The target is a GIY-YIG domain-containing protein: MAKTQYHIYVIELRKKVFTENAKFRAANPQFNGVLECLYVGMTSKTPKERFLQHKTGYRNAKGYKLSSNIVEKYGSYLRPSLYNHIKPLATRAEALKMEKALALQLRKKRYAVWFN

The starting antibody Fv, with heavy (HC) and light (LC) chains each numbered sequentially: VH: EVQLLESGGGLVQPGGSLRLSCAASGFTVSDYFMSWVRQAPGKGLEWVSSIYDGSGDTYYADSVKGRFTISRDNSKNTLYLQMNSLRAEDTAVYYCARHDLTADSSKTSREVWGQGTTVTVSS VL: QAVLTQPASLSASPGASASLTCTLRSGFSVGDYFIYWYQQKPGSPPQYLLRYLSDSIKQQGSGVPSRFSGSKDASANAGILLISGLQSEDEADYYCMIFESGRRVFGGGTKLTVL

The predicted pose of the binder on its target:
């Protein structure tokens, strides 16, 4: 099997997610309306493939939904300038750490950010 | 108590340079999203540039990108706009504005604007 | 590339109401943006009046009378500034604005005349 690589990516969300989703609002007390609402994720696929999975409500062969309801409803487009500097990671554990680190860094810049 | 005072405007020939200053009191400039907004005589408001709190990320209108540089000096609590390669269409009153970072719906959102400084670019 | 369009002028009588519109360009949804409103009198800087995202997420500026209020008309893709109980001092230029990726996008302004 080919060695799996993990990509970090960022999707812009419609700002109405802040109006409509109480958990999103509660997670983002730093948001002041100046910058965007974002989703940060990681994937062993390409960011484009993963975004399409989110938008279509992808389910795996066993029927489990492995896509984000927030991205399905509110996702607009990828923001490569926010993640294209991050090289692919070798392990899922490293990718999860990077996903969280990027999400928290973007929150410090006053973006509203969702991540899992 | 919160105040912004612009200075450094004046008369300059096309191609010349000026540096505008915005002295802040009652708050720390680097804690806020700061902007320059201009208004040509008899015209509307036009955004020029902003500098993000913390990181110092900067944003520019297409009409000034490459010619103008926004910066701040935290030791002097002052925002700057360096204007190079000035053109007649840059003639305007230049305002400094602070965006209140409070997003809580129970609090009043507030912006503070200075009185402006006039830049005239004329041959 | 967001654009805000305001009518150039509007007239209304003292005691009446004025409804100032701020139309967002097709391809952008007004529901996604805080709509900021400013008043500017001759010789003075603009003054922040209020911002409006929704009925539950809005902020009035300090000292701004409650007769100034914001709303949105989703079918027109527009922000609305309502000024009720018009007074002669309400005669001014009014600007709307949104933030787009940290950029301030202003409307062209409406000159309100109180007859």
């Amino acid at each position: 099997m080919a060695k799996t690589q993990y990509h970090i990516y960022v999707i812009e969300l419609r700002k109405k997610v802040f109006t409509e989703n109480a958990k999103f609002r509660a997670a983002n007390p730093q948001f002041n309306g100046v910058l965007e609402c974002l989703y940060v994720g990681m994937t062993s696929k390409t960011p484009k493939e993963r975004f399409l999975q989110h938008k279509t409500g992808y389910r795996n062969a066993k029927g489990y939904k492995l896509s984000s309801n927030i991205v399905e409803k509110y996702g607009s487009y990828l923001r490569p300038s926010l993640y294209n500097h991050i090289k692919p990671l070798a392990t899922r554990a490293e990718a999860l750490k990077m996903e969280k680190a990027l999400a928290l860094q973007l929150r410090k810049k006053r973006y509203a950010v969702w991540f899992n | 108590e919160v105040q912004l005072l612009e200075s450094g405007g004046g008369l300059v020939q096309p191609g010349g340079s000026l540096r505008l200053s915005c002295a802040a009191s009652g708050f720390t400039v680097s804690d806020y999203f700061m902007s320059w907004v201009r208004q040509a005589p008899g015209k509307g408001l036009e955004w020029v540039s902003s500098i993000y709190d913390g990181s110092g990320d900067t944003y520019y209108a297409d009409s000034v990108k490459g010619r103008f540089t926004i910066s701040r000096d935290n030791s002097k609590n002052t925002l700057y706009l360096q204007m190079n390669s000035l053109r007649a269409e840059d003639t305007a009153v230049y305002y400094c504005a602070r965006h209140d970072l409070t997003a809580d719906s129970s609090k009043t959102s507030r912006e503070v604007w200075g009185q402006g400084t006039t830049v005239t670019v004329s041959s | 590339q967001a654009v805000l369009t305001q009518p150039a002028s509007l007239s209304a009588s003292p005691g009446a109401s004025a409804s100032l519109t701020c139309t967002l360009r097709s391809g952008f949804s007004v529901g996604d943006y805080f709509i900021y409103w400013y008043q500017q009198k001759p010789g003075s800087p603009p003054q922040y009046l209020l911002r409006y995202l929704s009925d539950s997420i809005k902020q009035q500026g300090s000292g701004v009378p409650s007769r100034f209020s914001g709303s949105k008309d989703a079918s027109a893709n527009a922000g609305i500034l309502l000024i009720s109980g018009l007074q002669s001092e309400d005669e001014a230029d009014y600007y709307c604005m949104i933030f787009e990726s940290g950029r301030r996008v202003f409307g062209g302004g409406t000159k309100l005349t109180v007859l």

All structures and binding outcomes described here are computed, not measured.

What happens if LC Phe99, which rests against target Val34 and hydrogen-bonds through its backbone to target Lys15, becomes leucine? LC Phe99Leu scores far below the starting design, which remains the template for further edits. The mutant cannot be placed reliably on the target, so its contacts are unknown. Leucine has the same backbone, which suggests that the missing ring is the problem.

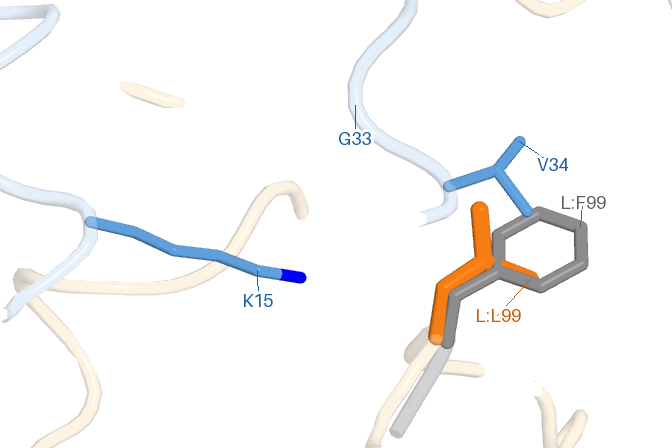
LC Phe99Leu is overlaid on the template's pose near target Lys15, Gly33 and Val34, with the old side chain gray, the new one orange and target residues blue. In every panel, a dashed line is a polar contact in that particular model; a bond that most other predictions lack is treated as absent in the text.

How does the same exchange fare at LC Phe34, whose ring lies against target Gly33? LC Phe34Leu is predicted to bind far worse and is dropped. Again, no dependable binding arrangement emerges. Glycine leaves its backbone exposed, and a flat ring probably covers that surface better than a branched side chain.

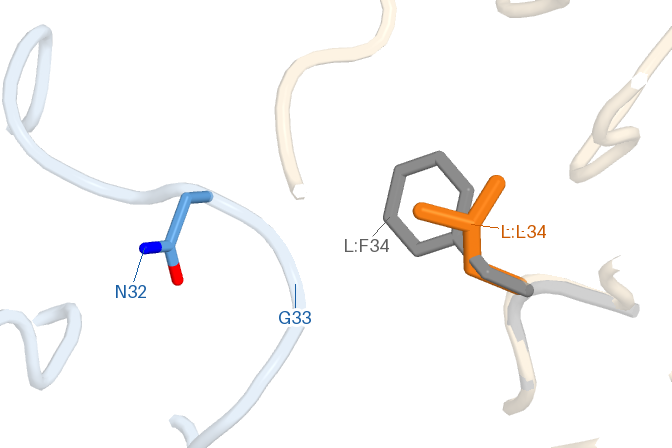
LC Phe34Leu is overlaid on the template's pose beside target Asn32 and Gly33.

HC Asp104 has no lasting contact with the target, so what does HC Asp104Leu do? Predicted binding is stronger, and this mutant becomes the template. The leucine settles against target Phe18, Phe31 and Asn32. Elsewhere, HC Phe33 reaches target Arg110, while LC Ser101 loses a hydrogen bond to target Glu36. A nonpolar side chain likely suits the two target rings better than a charged one that prefers water.

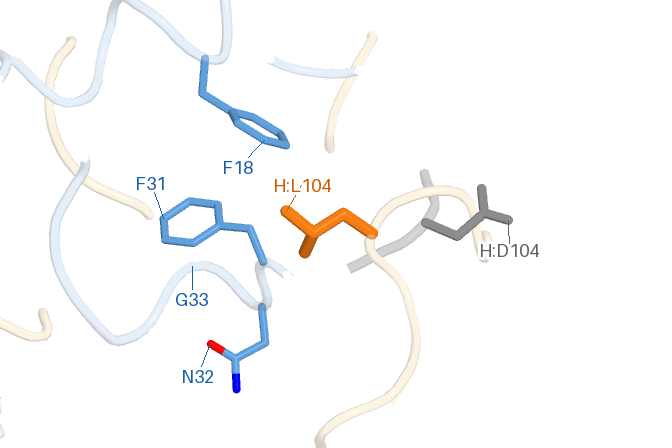
HC Asp104Leu is shown with target Phe18, Phe31, Asn32 and Gly33.

What if HC Leu104Gln, at that aromatic patch, is paired with LC Phe34Asn, over target Gly33? The pair scores below the template and is not kept. The glutamine retains only target Phe18, and the asparagine has no stable partner. LC Gly102 gains a backbone hydrogen bond with target Val34, but other contacts with target Lys109, Arg14 and Asn32 go. Polar amides may be poor replacements for nonpolar packing, though neither edit can be blamed alone.

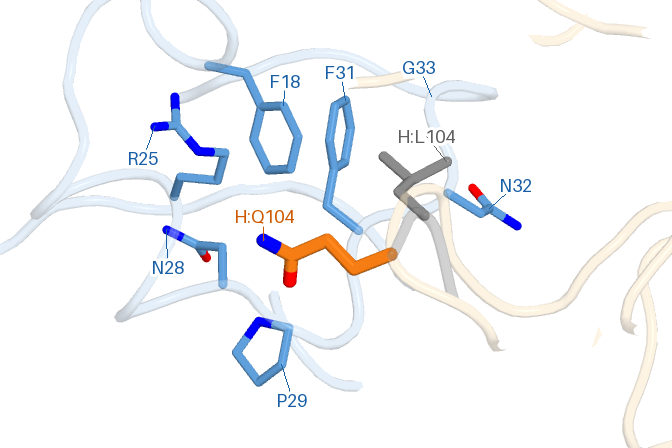
HC Leu104Gln is shown among target residues including Phe18, Arg25, Phe31 and Asn32.

HC Phe33 touches target Val34 and Arg110; what comes of enlarging it with HC Phe33Trp? The edit is computed to be unfavorable, so phenylalanine stays. Tryptophan keeps both partners and adds target Asn32 and Leu35, while HC Tyr52 loses touch with target Val34. The bigger ring may crowd its neighbors: touching more of the target need not mean fitting it better.

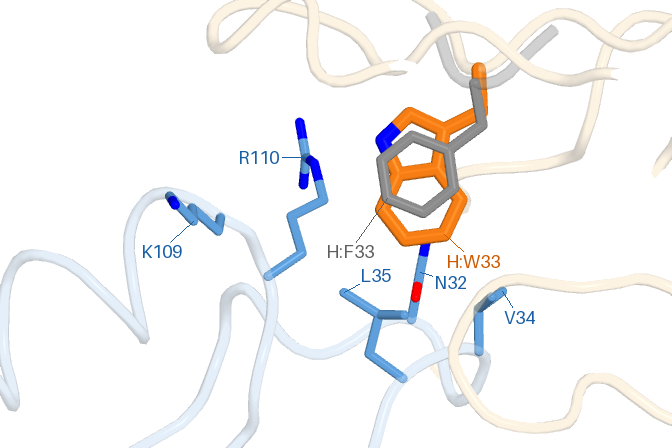
HC Phe33Trp is shown with target Asn32, Val34, Leu35, Lys109 and Arg110.

What about LC Leu53Ile, where the leucine only grazes target Phe18 and Thr19? This mutant is predicted to bind better and takes over as the template. Isoleucine itself merely brushes Thr19. However, LC Phe34 now meets target Lys15 and Phe31, and LC Ile57 meets target Arg25, although HC Phe33 lets go of target Arg110. The benefit seems indirect, with the repositioned branch perhaps letting nearby residues settle.

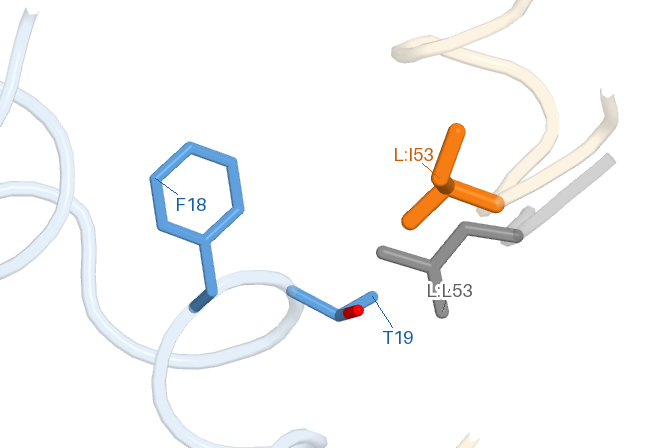
LC Leu53Ile is shown beside target Phe18 and Thr19.

With LC Phe34 against target Lys15, Phe31 and Gly33, and LC Gly102 hydrogen-bonded backbone to backbone with target Val34, how do LC Phe34Thr and LC Gly102Phe fare together? Predicted binding is much weaker, and the template stands. The binder shifts, threonine holds no steady contact, and the new phenylalanine just skims target Leu35. Losing the ring at LC position 34 fits the earlier results, but added bulk in place of glycine could also contribute.

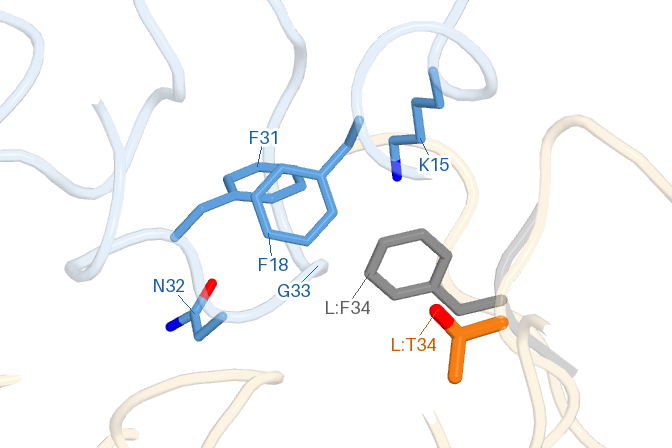
LC Phe34Thr is shown with target Lys15, Phe18, Phe31, Asn32 and Gly33.

HC His99 leans on target Val34, and LC Ile53 brushes target Thr19; what follows from HC His99Phe with LC Ile53His? By the model, this mutant is less likely to bind, and both edits are discarded. The phenylalanine contacts target Asn32 and Val34, and the new histidine presses against Thr19 and hydrogen-bonds to it, while LC Phe34 loses target Lys15. That loss may matter, but the contacts do not clearly explain the result or single out either edit.

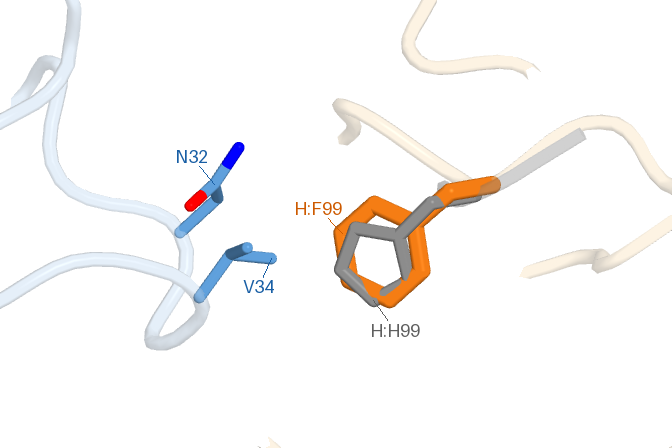
HC His99Phe is shown next to target Asn32 and Val34.

What does LC Tyr36His do, given that the tyrosine lightly touches target Asn32? It scores about level with the template, which is retained. Histidine makes no persistent target contact, so the tyrosine's glancing touch probably contributes little.

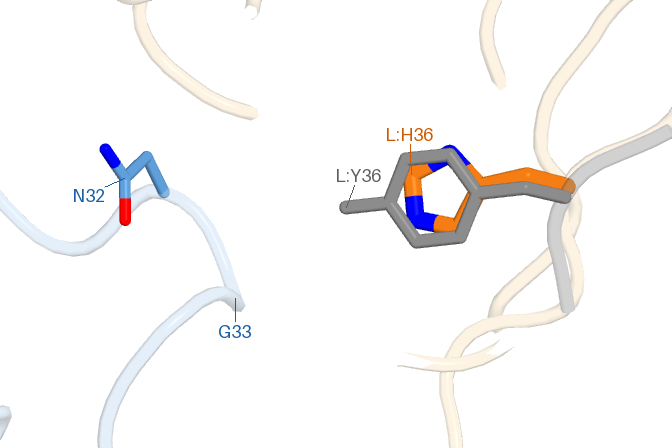
LC Tyr36His is shown near target Asn32 and Gly33.

The framework residue LC Arg51 hydrogen-bonds to the backbone of target Asn32; how does LC Arg51Gln compare? It is predicted to bind worse, so arginine remains. Glutamine has no regular target partner, and contacts also lapse between HC Leu101 and target Arg110 and between LC Ile57 and target Arg25. Although glutamine can donate hydrogen bonds, it is probably too short to make this one.

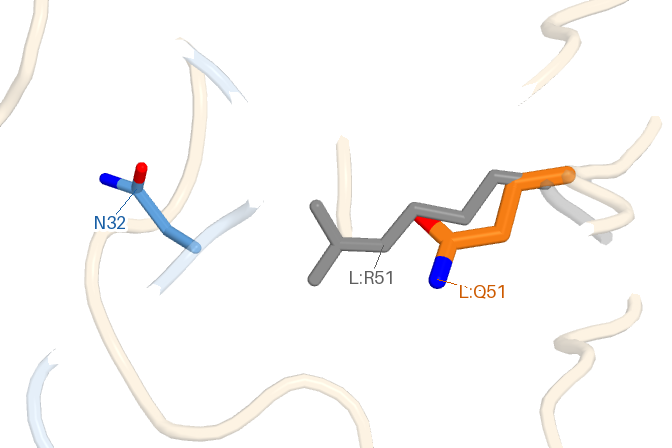
LC Arg51Gln is shown with target Asn32.

What results from combining LC Gly31Glu with LC Asp32Ala? The glycine sits at the edge of target Lys16 and Thr19. The aspartate lies against target Arg14 and Lys16, forming a salt bridge with the first and a hydrogen bond to the backbone of the second. The mutant scores far below the template and is set aside. Glutamate only grazes Thr19, which LC Ile53 now touches more fully, and alanine rests on target Lys15, while LC Phe34 loses target Lys15 and Phe31. Removing the aspartate's polar bonds is a plausible cause, though the edits are not separated.

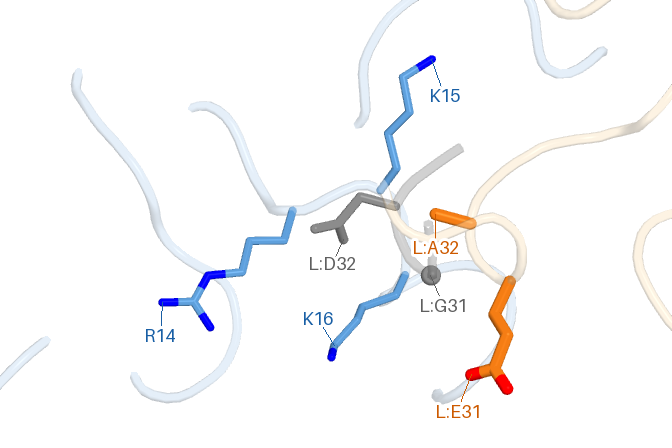
LC Asp32Ala and LC Gly31Glu are shown with target Arg14, Lys15 and Lys16.

HC Tyr52 sits against target Leu35; what happens with HC Tyr52Gln? The edit is computed to be favorable and joins the template. Glutamine trades the Leu35 contact for a hydrogen bond to the backbone of target Lys109. A slim, flexible amide may suit this polar backbone better than a ring does.

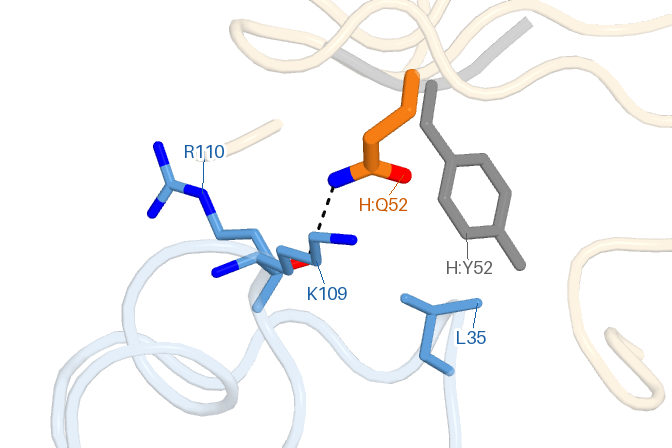
HC Tyr52Gln is shown with target Leu35, Lys109 and Arg110.

What is the effect of LC Asp32Trp, when the aspartate touches target Arg14 and Lys16, pairs with Arg14's charge and hydrogen-bonds to the backbones of target Lys15 and Lys16? Predicted binding is far weaker, and the template keeps its aspartate. Tryptophan simply lies against Lys16. LC Tyr33 picks up target Lys15 and LC Ile53 target Thr19, but LC Phe34 loses target Lys15 and Phe31. As with alanine, packing apparently cannot replace a small acid's bonds to this basic stretch.

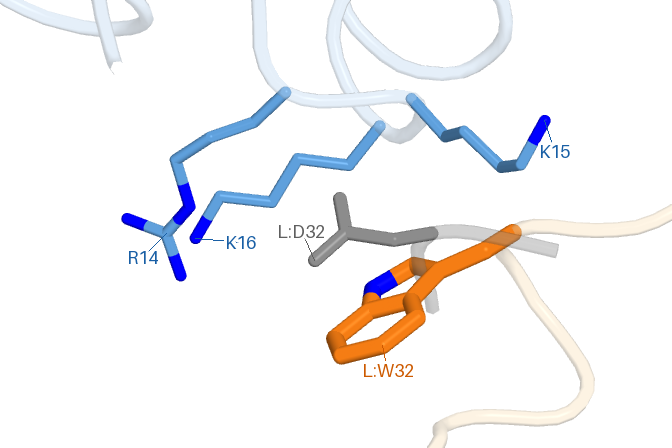
LC Asp32Trp is shown beside target Arg14, Lys15 and Lys16.

HC Asp53 forms a salt bridge with target Arg110, and HC Asp100 skims target Asn32; how do HC Asp53Ala and HC Asp100His do together? They score above the template, and both are carried forward. Each new side chain only brushes its predecessor's partner. HC Gln52 gains a hydrogen bond to Asn32 and contact with Arg110, and HC Tyr59 meets target Leu35. Meanwhile, HC Leu104 loses target Phe31, LC Ile57 loses target Phe18, and LC Arg51 loses its bond to Asn32. The rearrangement may outweigh the lost salt bridge, but neither edit can take the credit alone.

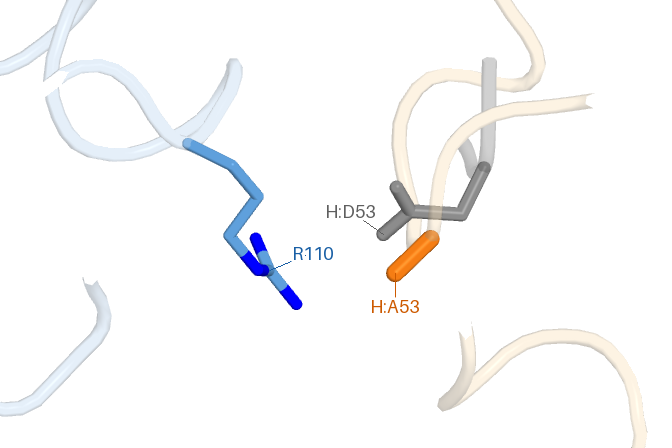
HC Asp53Ala is shown with target Arg110.

HC His99 now hydrogen-bonds to the backbone of target Asn32 as well as touching target Val34, so what does HC His99Leu do? This mutant is much less likely to bind, by the model, and histidine stays. Leucine makes only faint contact with either residue. Together with the earlier mutant carrying phenylalanine here, this suggests that the site prefers a compact ring able to hydrogen-bond.

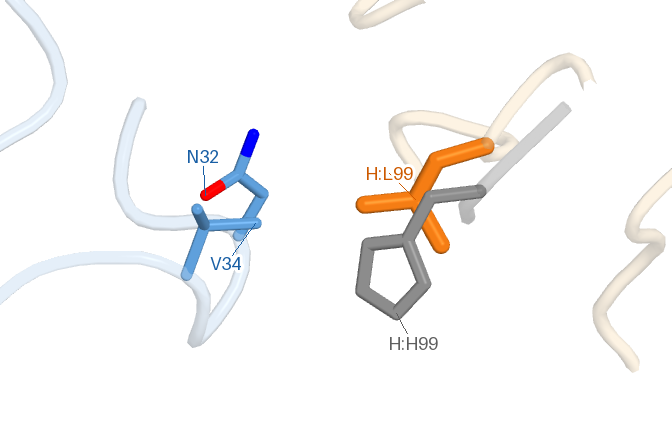
HC His99Leu is shown with target Asn32 and Val34.

The best design overall carries HC Tyr52Gln, HC Asp53Ala, HC Asp100His, HC Asp104Leu and LC Leu53Ile. It is predicted to bind far better than the start, and its interface is modeled with confidence.

Its sequence is: VH: EVQLLESGGGLVQPGGSLRLSCAASGFTVSDYFMSWVRQAPGKGLEWVSSIQAGSGDTYYADSVKGRFTISRDNSKNTLYLQMNSLRAEDTAVYYCARHHLTALSSKTSREVWGQGTTVTVSS VL: QAVLTQPASLSASPGASASLTCTLRSGFSVGDYFIYWYQQKPGSPPQYLLRYISDSIKQQGSGVPSRFSGSKDASANAGILLISGLQSEDEADYYCMIFESGRRVFGGGTKLTVL

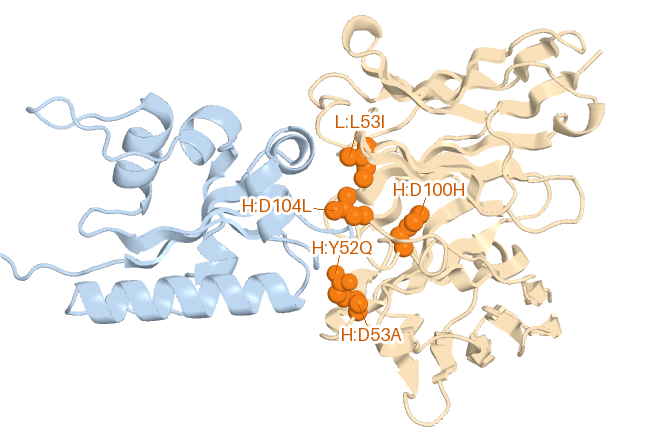
The whole final complex is shown with the target pale blue, the binder pale orange and side chains that differ from the start as orange spheres.

The predictions favor a binder that wraps the target loop from Phe31 to Glu36. They favor aromatic rings at LC 34, over target Gly33 and its surroundings, and at LC 99, against target Val34, with histidine at HC 99 bonding to the backbone of target Asn32. HC Ala103, LC Ser101 and LC Gly102 add backbone hydrogen bonds along this loop. On the basic flanks, a small acid is preferred at LC 32, facing target Arg14, while HC Asp57 pairs with target Lys109.

Around that core, the predictions favor a nonpolar side chain at HC 104 near target Phe18, an amide at HC 52, isoleucine at LC 53, arginine's reach at LC 51, and HC Ala53 together with HC His100. They disfavor swapping the central rings for leucine, enlarging HC Phe33 to tryptophan, and trading the charge of LC Asp32 for nonpolar contact.